# Side-chain variants of a minibinder against a DUF1798 protein

The target is a DUF1798 family protein from Bacillales. Its binding site combines helical surface with neighbouring loops, and the binder is a helical minibinder of 76 residues.

Target sequence: MLNLIEKTERLLSVCEECLNRLPAMRELDREPDFFTEVKPYADTNHKLLDEWTEEVKSWIRHEKPKYVHFHQIDSLNDSMKQFIVQSFYAKTGKKRFILSINSATYTFKTVLEALGKESDE

Starting binder sequence: QSEEEEAEEQALRKRFRRVARKYFKQGETKGMTDYEVGLKIADELLGENKKVLNQMLEIFFVDGPEKALELEAQDQ

Predicted structure:
């Protein structure tokens, strides 16, 4: 069972995996198999993201971190669920996809930084 | 590609759109992500032509449900 910091770090790794996957799929110009490639990855990481979301919201409620707000977490949850799936499909538009991942990466890093600071109250 | 294969592929595309339209019209998609809706459609069409199913799922996930259903509006 991963703690909140570990889940945040894993989700950052997922962002990097997605960022690397789209160019690879574009280079191969191949169609992924939904049931054997997309679904296992999406199910695993959407579940992790939902667990993280609930834990981060609880943390925000109790610790009231300065630079992390509920709307950022909700926006991240929605966008990341989309780009996790879209990363498999070569026809995904690169510009919006990269911007979405960069935004998610920024939010995860902001959460990590805030989690580290709270430990030294 | 034979005329029979093309007809079978077109029939599956129409069925995909019909199944998707059913979920959206019945309000069963409330509180669900596009991925969750797409998964339900894929599960209902499991065992059909995988190539066509994967192509329609790509449109659904990449371009959005509205785009995948545009041919449905013209078919009605």
């Amino acid at each position: 069972m991963l703690n909140l910091i570990e889940k945040t770090e894993r989700l950052l790794s997922v962002c990097e995996e997605c960022l690397n996957r789209l160019p690879a799929m574009r280079e191969l110009d191949r169609e992924p198999d939904f049931f054997t490639e997309v679904k296992p990855y999406a199910d695993t990481n959407h579940k992790l993201l939902d667990e993280w979301t609930e834990e981060v919201k609880s943390w925000i409620r109790h610790e009231k971190p300065k630079y992390v707000h509920f709307h950022q977490i909700d926006s991240l949850n929605d966008s990341m669920k989309q780009f996790i799936v879209q990363s498999f499909y070569a026809k995904t538009g690169k510009k919006r996809f990269i911007l979405s991942i960069n935004s998610a990466t920024y939010t995860f890093k902001t959460v990590l930084e805030a989690l580290g600071k709270e430990s030294d109250e | 590609q034979s005329e029979e294969e093309e007809a079978e592929e077109q029939a599956l595309r129409k069925r995909f759109r019909r199944v998707a339209r059913k979920y959206f019209k019945q309000g069963e998609t409330k509180g669900m992500t596009d991925y969750e809706v797409g998964l339900k459609i894929a599960d209902e069409l499991l065992g059909e032509n995988k190539k066509v199913l994967n192509q329609m799922l790509e449109i659904f996930f990449v371009d959005g449900p509205e785009k995948a259903l545009e041919l449905e509006a013209q078919d009605q």

The site includes target Phe34, Phe35, Lys39, Ala42, Asp43, His46, Val85 and Gln86 in helices, and Asp33, Tyr89 and Lys91 in loops. The binder faces it with its second and third helices and the loop between them. All structures and changes in binding described here are computed, not measured. Every mutation is in the binder, and each design is made from, and compared with, the best design so far.

## 1. Position 58

The Glu58 to Trp variant is predicted to perform far worse than the starting design. Glu58, in the third helix, rests against target Tyr89 and Lys91. The bulky indole may not fit there, but the variant cannot be placed reliably on the target.

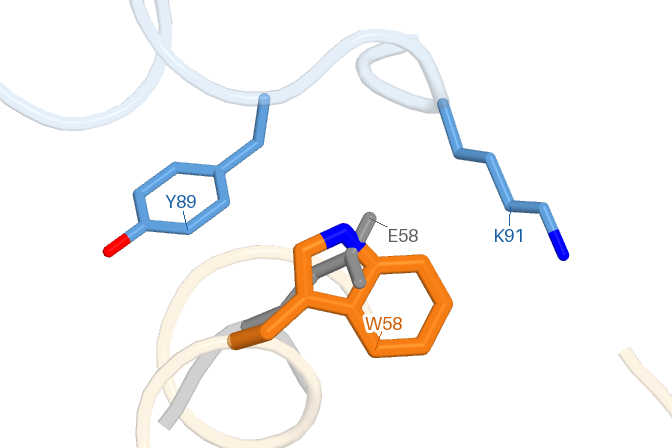
Glu58 to Trp, with the old side chain gray, the new one orange, and target Tyr89 and Lys91 blue. In every panel, a dashed line is a polar contact in that particular model; the text goes by what most predictions agree on, which may be fewer bonds.

## 2. Position 61

With Phe61 to Leu, predicted affinity stays about where it was. Phe61, in the third helix, contacts target Phe34, Val85 and Tyr89 and makes a backbone hydrogen bond to target Gln86. Leucine keeps only the Phe34 and Val85 contacts, and binder Lys50 loses its salt bridge. New packing by binder Leu53 and Val62 may compensate. The mutation is not kept.

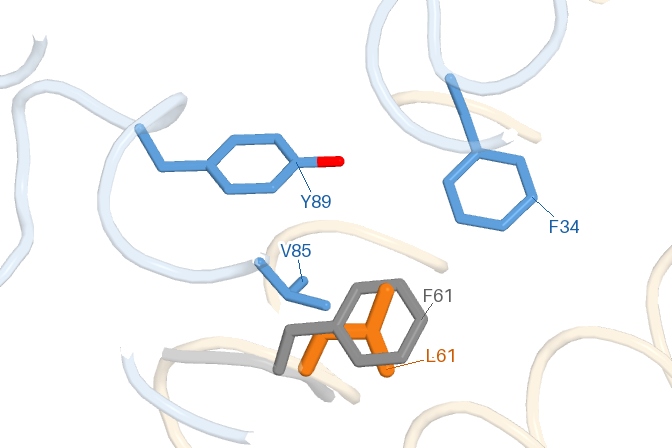
Phe61 to Leu beside target Phe34, Val85 and Tyr89.

## 3. Position 43

Asp43 to Ser pushes predicted binding upward. Both side chains, on the binder's second helix, only graze target Phe35, so the contacts do not explain the gain. This becomes the best design so far.

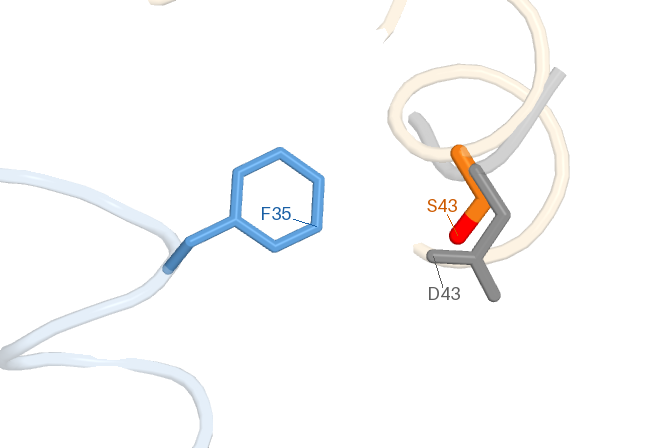
Binder Asp43 to Ser beside target Phe35.

## 4. Positions 53 and 61

The variant with Leu53 to Phe and Phe61 to Ala is expected to bind far worse. Leu53, in the third helix, lies at the fringe of target Phe35, while alanine removes the ring covering target Phe34, Val85 and Tyr89. Lost packing is a plausible cause, but no dependable complex emerges and either mutation could contribute.

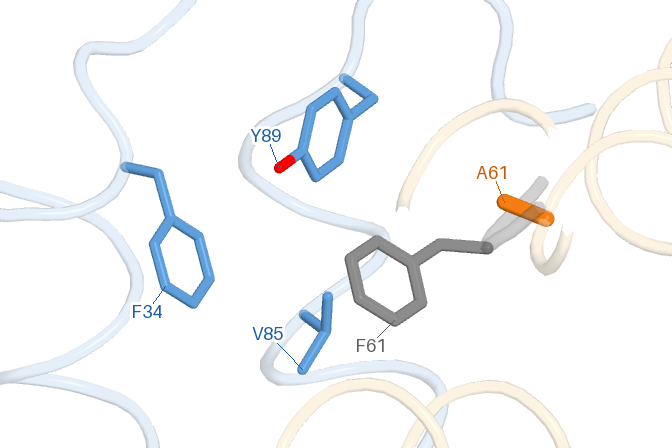
Phe61 to Ala with target Phe34, Val85 and Tyr89.

## 5. Positions 35, 43 and 61

With Tyr35 to Glu, Ser43 to Glu and Phe61 to Ser, the binder's modelled hold is far weaker. Tyr35, in the second helix, nestles against target Phe34, Ala42, His46 and Val85 and hydrogen bonds to target Asp43, whereas Ser43 is peripheral. The variant's placement is uncertain, but exchanging both rings for polar groups probably removes much of the hydrophobic contact.

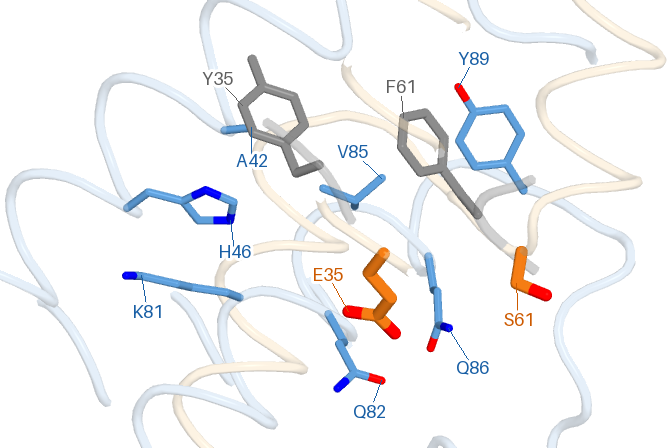
Tyr35 to Glu and Phe61 to Ser, overlaid on the earlier design's pose, near target Ala42, His46, Val85 and Tyr89.

## 6. Positions 46 and 53

The design with Leu46 to Gly and Leu53 to Arg is predicted to perform far worse. Loop residue Leu46 leans on target Phe35, and glycine gives up that contact. Arg53 reaches the same ring more fully than Leu53 does, but a charged chain may be poor compensation, and glycine may also loosen the loop.

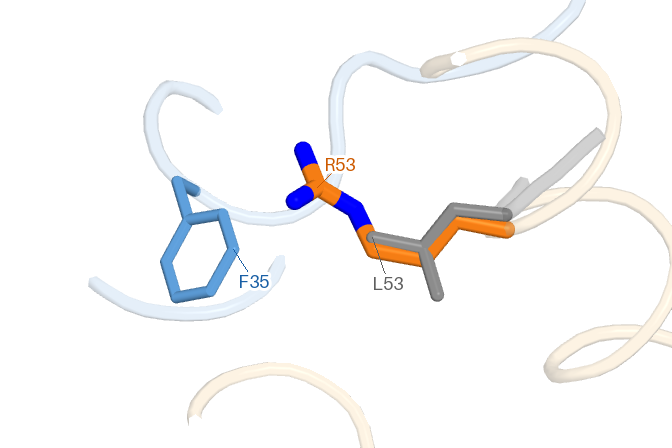
Leu53 to Arg beside target Phe35.

## 7. Positions 33, 35 and 61

With Thr33 to Glu, Tyr35 to Arg and Phe61 to Val, computed affinity falls steeply. Thr33, in a loop, only brushes target Lys81, so the loss of both rings around target Phe34 and Val85 seems the likelier cause. There is no trustworthy bound structure to confirm this.

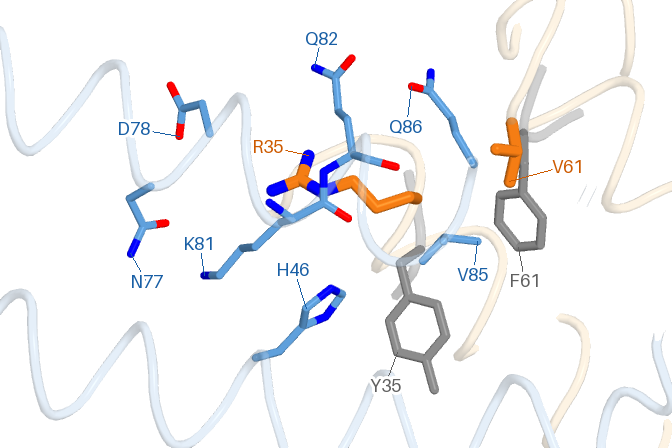
Tyr35 to Arg and Phe61 to Val near target His46, Lys81, Val85 and Gln86.

## 8. Positions 39, 53 and 61

Together, Leu39 to Val, Leu53 to Phe and Phe61 to Leu push predicted binding sharply downward. Val39, in the second helix, still meets target Phe34 and Lys39, Leu61 retains its predecessor's packing partners, and Phe53 makes no lasting contact. These small shifts do not explain the drop. Since Leu61 alone is tolerated in design 2, the other mutations or the combination may be responsible.

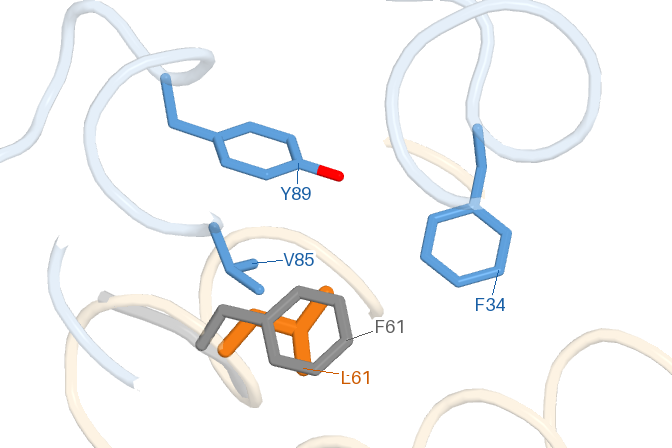
Phe61 to Leu with target Phe34, Val85 and Tyr89.

## 9. Positions 54 and 58

The variant with Asn54 to Phe and Glu58 to Pro is expected to bind far worse. In the best design so far, Asn54 hydrogen bonds to the backbone of target Pro32, and Glu58 meets target Tyr89 and Lys91. A phenyl ring cannot make that bond, and proline probably distorts the third helix, which carries both positions. No clear binding mode is found.

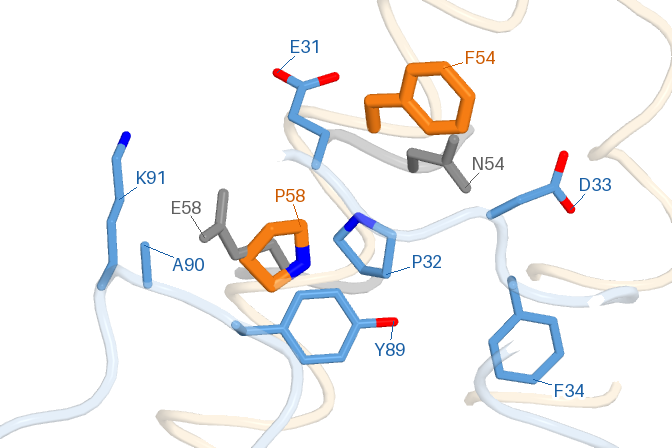
Asn54 to Phe and Glu58 to Pro, overlaid on the earlier design's pose, near target Pro32, Phe34, Tyr89 and Lys91.

## 10. Position 50

In the Lys50 to Arg variant, the binder's modelled hold is essentially unchanged. Arginine preserves this third-helix position's salt bridge to target Asp33 and adds packing against target Asp33 and Phe35. Binder Asn54 gains hydrogen bonds to target Asp33 and the Phe34 backbone, while binder Val62 loses touch with target Thr92. The added contacts bring no clear benefit, and the mutation is set aside.

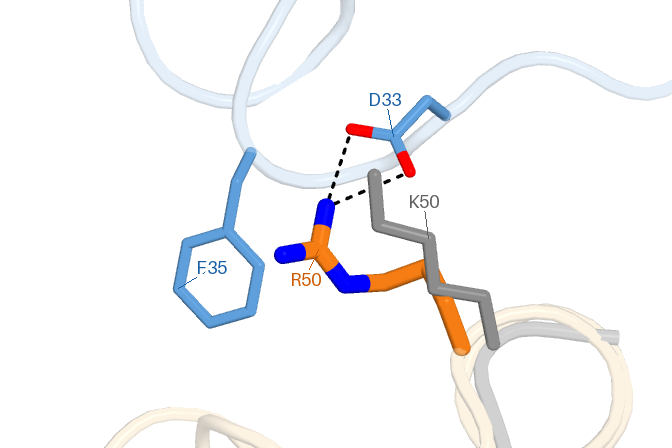
Lys50 to Arg beside target Asp33 and Phe35.

## 11. Positions 29 and 50

The design with Thr29 to Glu and Lys50 to Arg is predicted to perform better. Its contact changes repeat those of design 10, which points to Glu29 as the difference, at least alongside Arg50. Position 29, in the first helix, has no persistent target contact before or after, so any effect is presumably indirect. Both mutations are carried forward with Ser43.

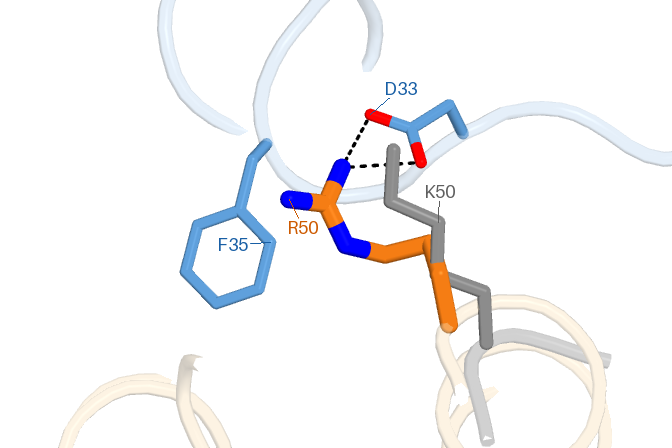
Lys50 to Arg with target Asp33 and Phe35.

## 12. Positions 35 and 54

With Tyr35 to Thr and Asn54 to Asp, predicted affinity falls a long way. Thr35 leaves the tyrosine's pocket for target Lys81 and Gln82. Asp54 loses the hydrogen bonds to target Asp33 and the Phe34 backbone, plausibly because a carboxylate lacks the amide's donor group. The interface also shifts, bringing binder Glu36 near the like charge of target Asp50.

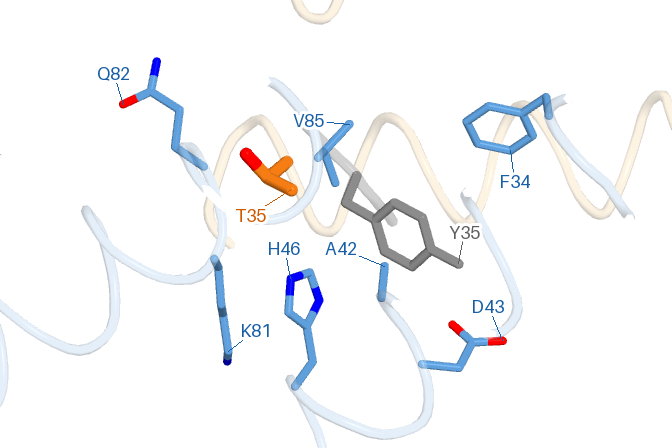
Tyr35 to Thr near target Phe34, Asp43, His46, Lys81 and Gln82.

## 13. Positions 39 and 61

Leu39 to Phe with Phe61 to Tyr drives computed binding far down. Phe39 takes over the pocket formed by target Phe34, Ala42, His46 and Val85. Binder Tyr35 loses part of its packing there and its hydrogen bond to target Asp43, suggesting that the rings compete for space. Tyr61 also lacks the former contact with target Tyr89.

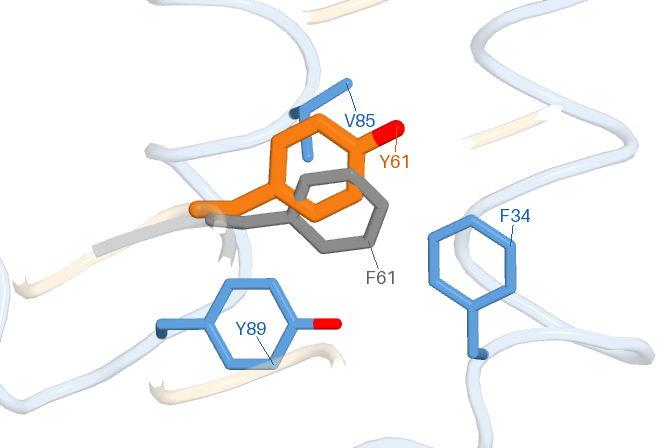
Phe61 to Tyr beside target Phe34, Val85 and Tyr89.

## 14. Positions 39 and 61

The variant with Leu39 to Thr and Phe61 to Tyr is expected to bind worse. Thr39 still touches target Lys39 but no longer target Phe34, while Tyr61 keeps the phenylalanine's contacts. The smaller, more polar threonine may leave a gap, although a cost from Tyr61 cannot be excluded.

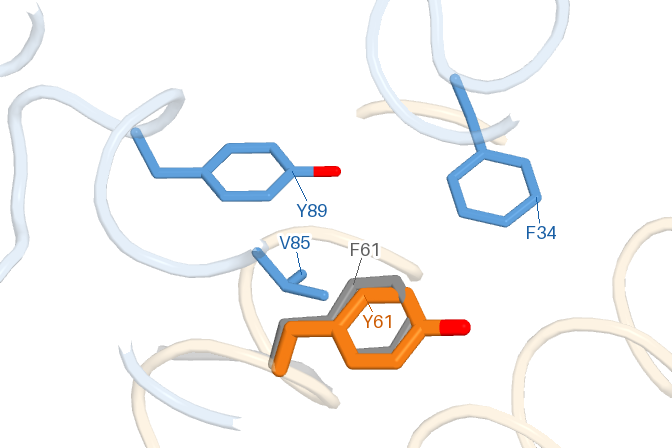
Phe61 to Tyr with target Phe34, Val85 and Tyr89.

## 15. Positions 35, 46 and 50

With Tyr35 to Arg, Leu46 to Pro and Arg50 to Lys, the predicted hold is far weaker. The complex is too uncertain for new contacts to be read. Arginine probably suits the tyrosine's largely nonpolar pocket poorly, and the other mutations replace side chains that cover target Phe35.

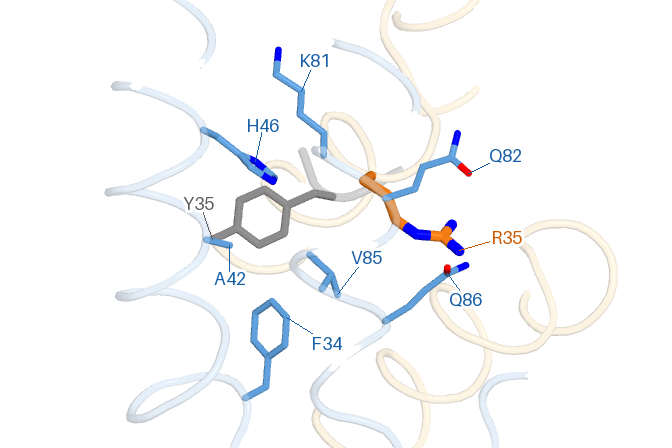
Tyr35 to Arg near target Phe34, Ala42, His46 and Val85.

## 16. Position 57

The Leu57 to His variant is predicted to perform far worse. Both residues reach target Phe34 from the third helix, so the difference probably lies in their chemistry. A polar imidazole is costlier to bury against a phenyl ring than a leucine is.

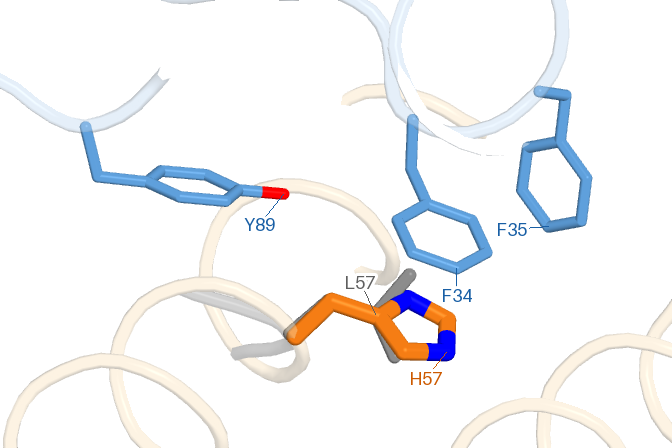
Leu57 to His near target Phe34, Phe35 and Tyr89.

## 17. Positions 35, 51 and 62

With Tyr35 to Glu, Lys51 to Arg and Val62 to Ala, computed affinity drops heavily. On the third helix, Lys51 only skims target Glu31, while Val62 lies against target Tyr89 and Lys91. The variant has no well-defined docking, but alanine would offer less surface, and Glu35 would replace a ring with a negative charge near target Asp43.

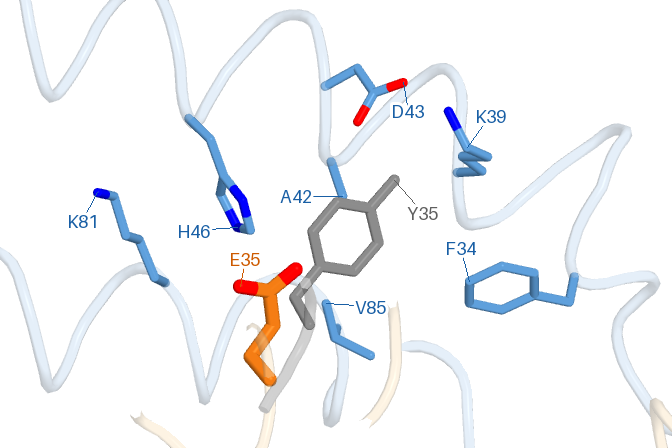
Tyr35 to Glu near target Phe34, Ala42, Asp43, His46 and Val85.

## 18. Positions 43, 46 and 68

Together, Ser43 to Asp, Leu46 to Tyr and Ala68 to Met push predicted binding upward. Tyr46 keeps the loop's contact with target Phe35 and may offer it a broader, aromatic face. Binder Asp43, the starting residue, remains marginal to that ring, and position 68, in the fourth helix, has no regular target contact in either form. No single mutation can be credited, and all are carried forward.

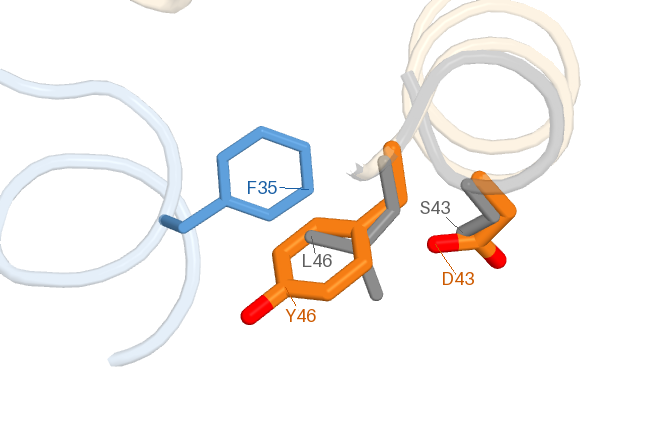
Leu46 to Tyr and Ser43 to Asp beside target Phe35.

## 19. Positions 35, 54 and 61

The variant with Tyr35 to Arg, Asn54 to Tyr and Phe61 to Leu is expected to bind far worse. It cannot be positioned with any certainty. The mutations remove both rings flanking target Phe34 and the amide that bonds to its backbone and to target Asp33, probably compromising packing and polar contacts together.

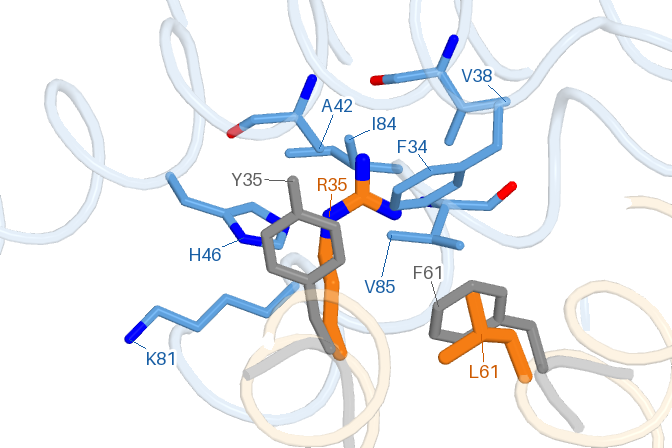
Tyr35 to Arg and Phe61 to Leu, overlaid on the earlier design's pose, near target Phe34, Ala42, His46 and Val85.

## What the predictions favor

Design 18 ranks best overall, with a confidently modelled interface and far better predicted binding than the start. Its net mutations are Thr29 to Glu, Leu46 to Tyr, Lys50 to Arg and Ala68 to Met.

Final binder sequence: QSEEEEAEEQALRKRFRRVARKYFKQGEEKGMTDYEVGLKIADELYGENRKVLNQMLEIFFVDGPEKMLELEAQDQ

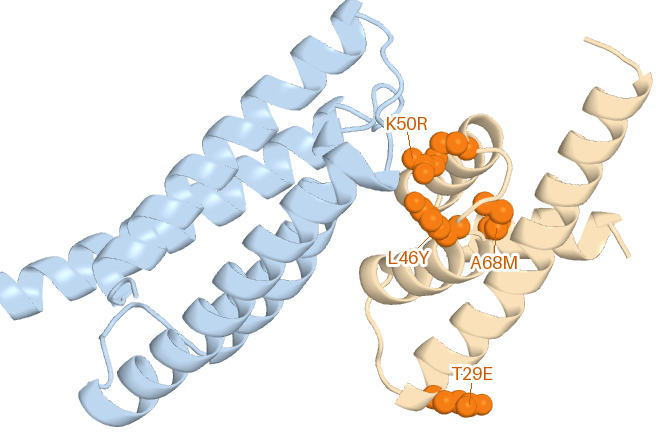
The final complex, with the target pale blue, the binder pale orange, and side chains that differ from the start as orange spheres.

The predictions favor a hydrophobic enclosure of target Phe34 that extends to target Val85 and Tyr89. On the binder, this means tyrosine at 35 to fill the pocket and hydrogen bond to target Asp43, leucines at 39 and 57, and phenylalanine at 61, where leucine is tolerated as a lone change. Binder Ala42, Tyr46 and Leu53 cover target Phe35, while binder Glu58 and Val62 meet target Tyr89. At the polar edge, the favored designs pair a positive charge at binder position 50 with target Asp33 and keep asparagine at 54 to bond to the target backbone.

The predictions argue against histidine at binder position 57 and tryptophan at 58. Less directly, because the evidence comes from combined mutations, they also disfavor charged or small residues at 35, small ones at 61, a competing ring or shorter side chain at 39, phenylalanine or arginine at 53, loss of the amide at 54, glycine or proline at 46, and proline within the third helix.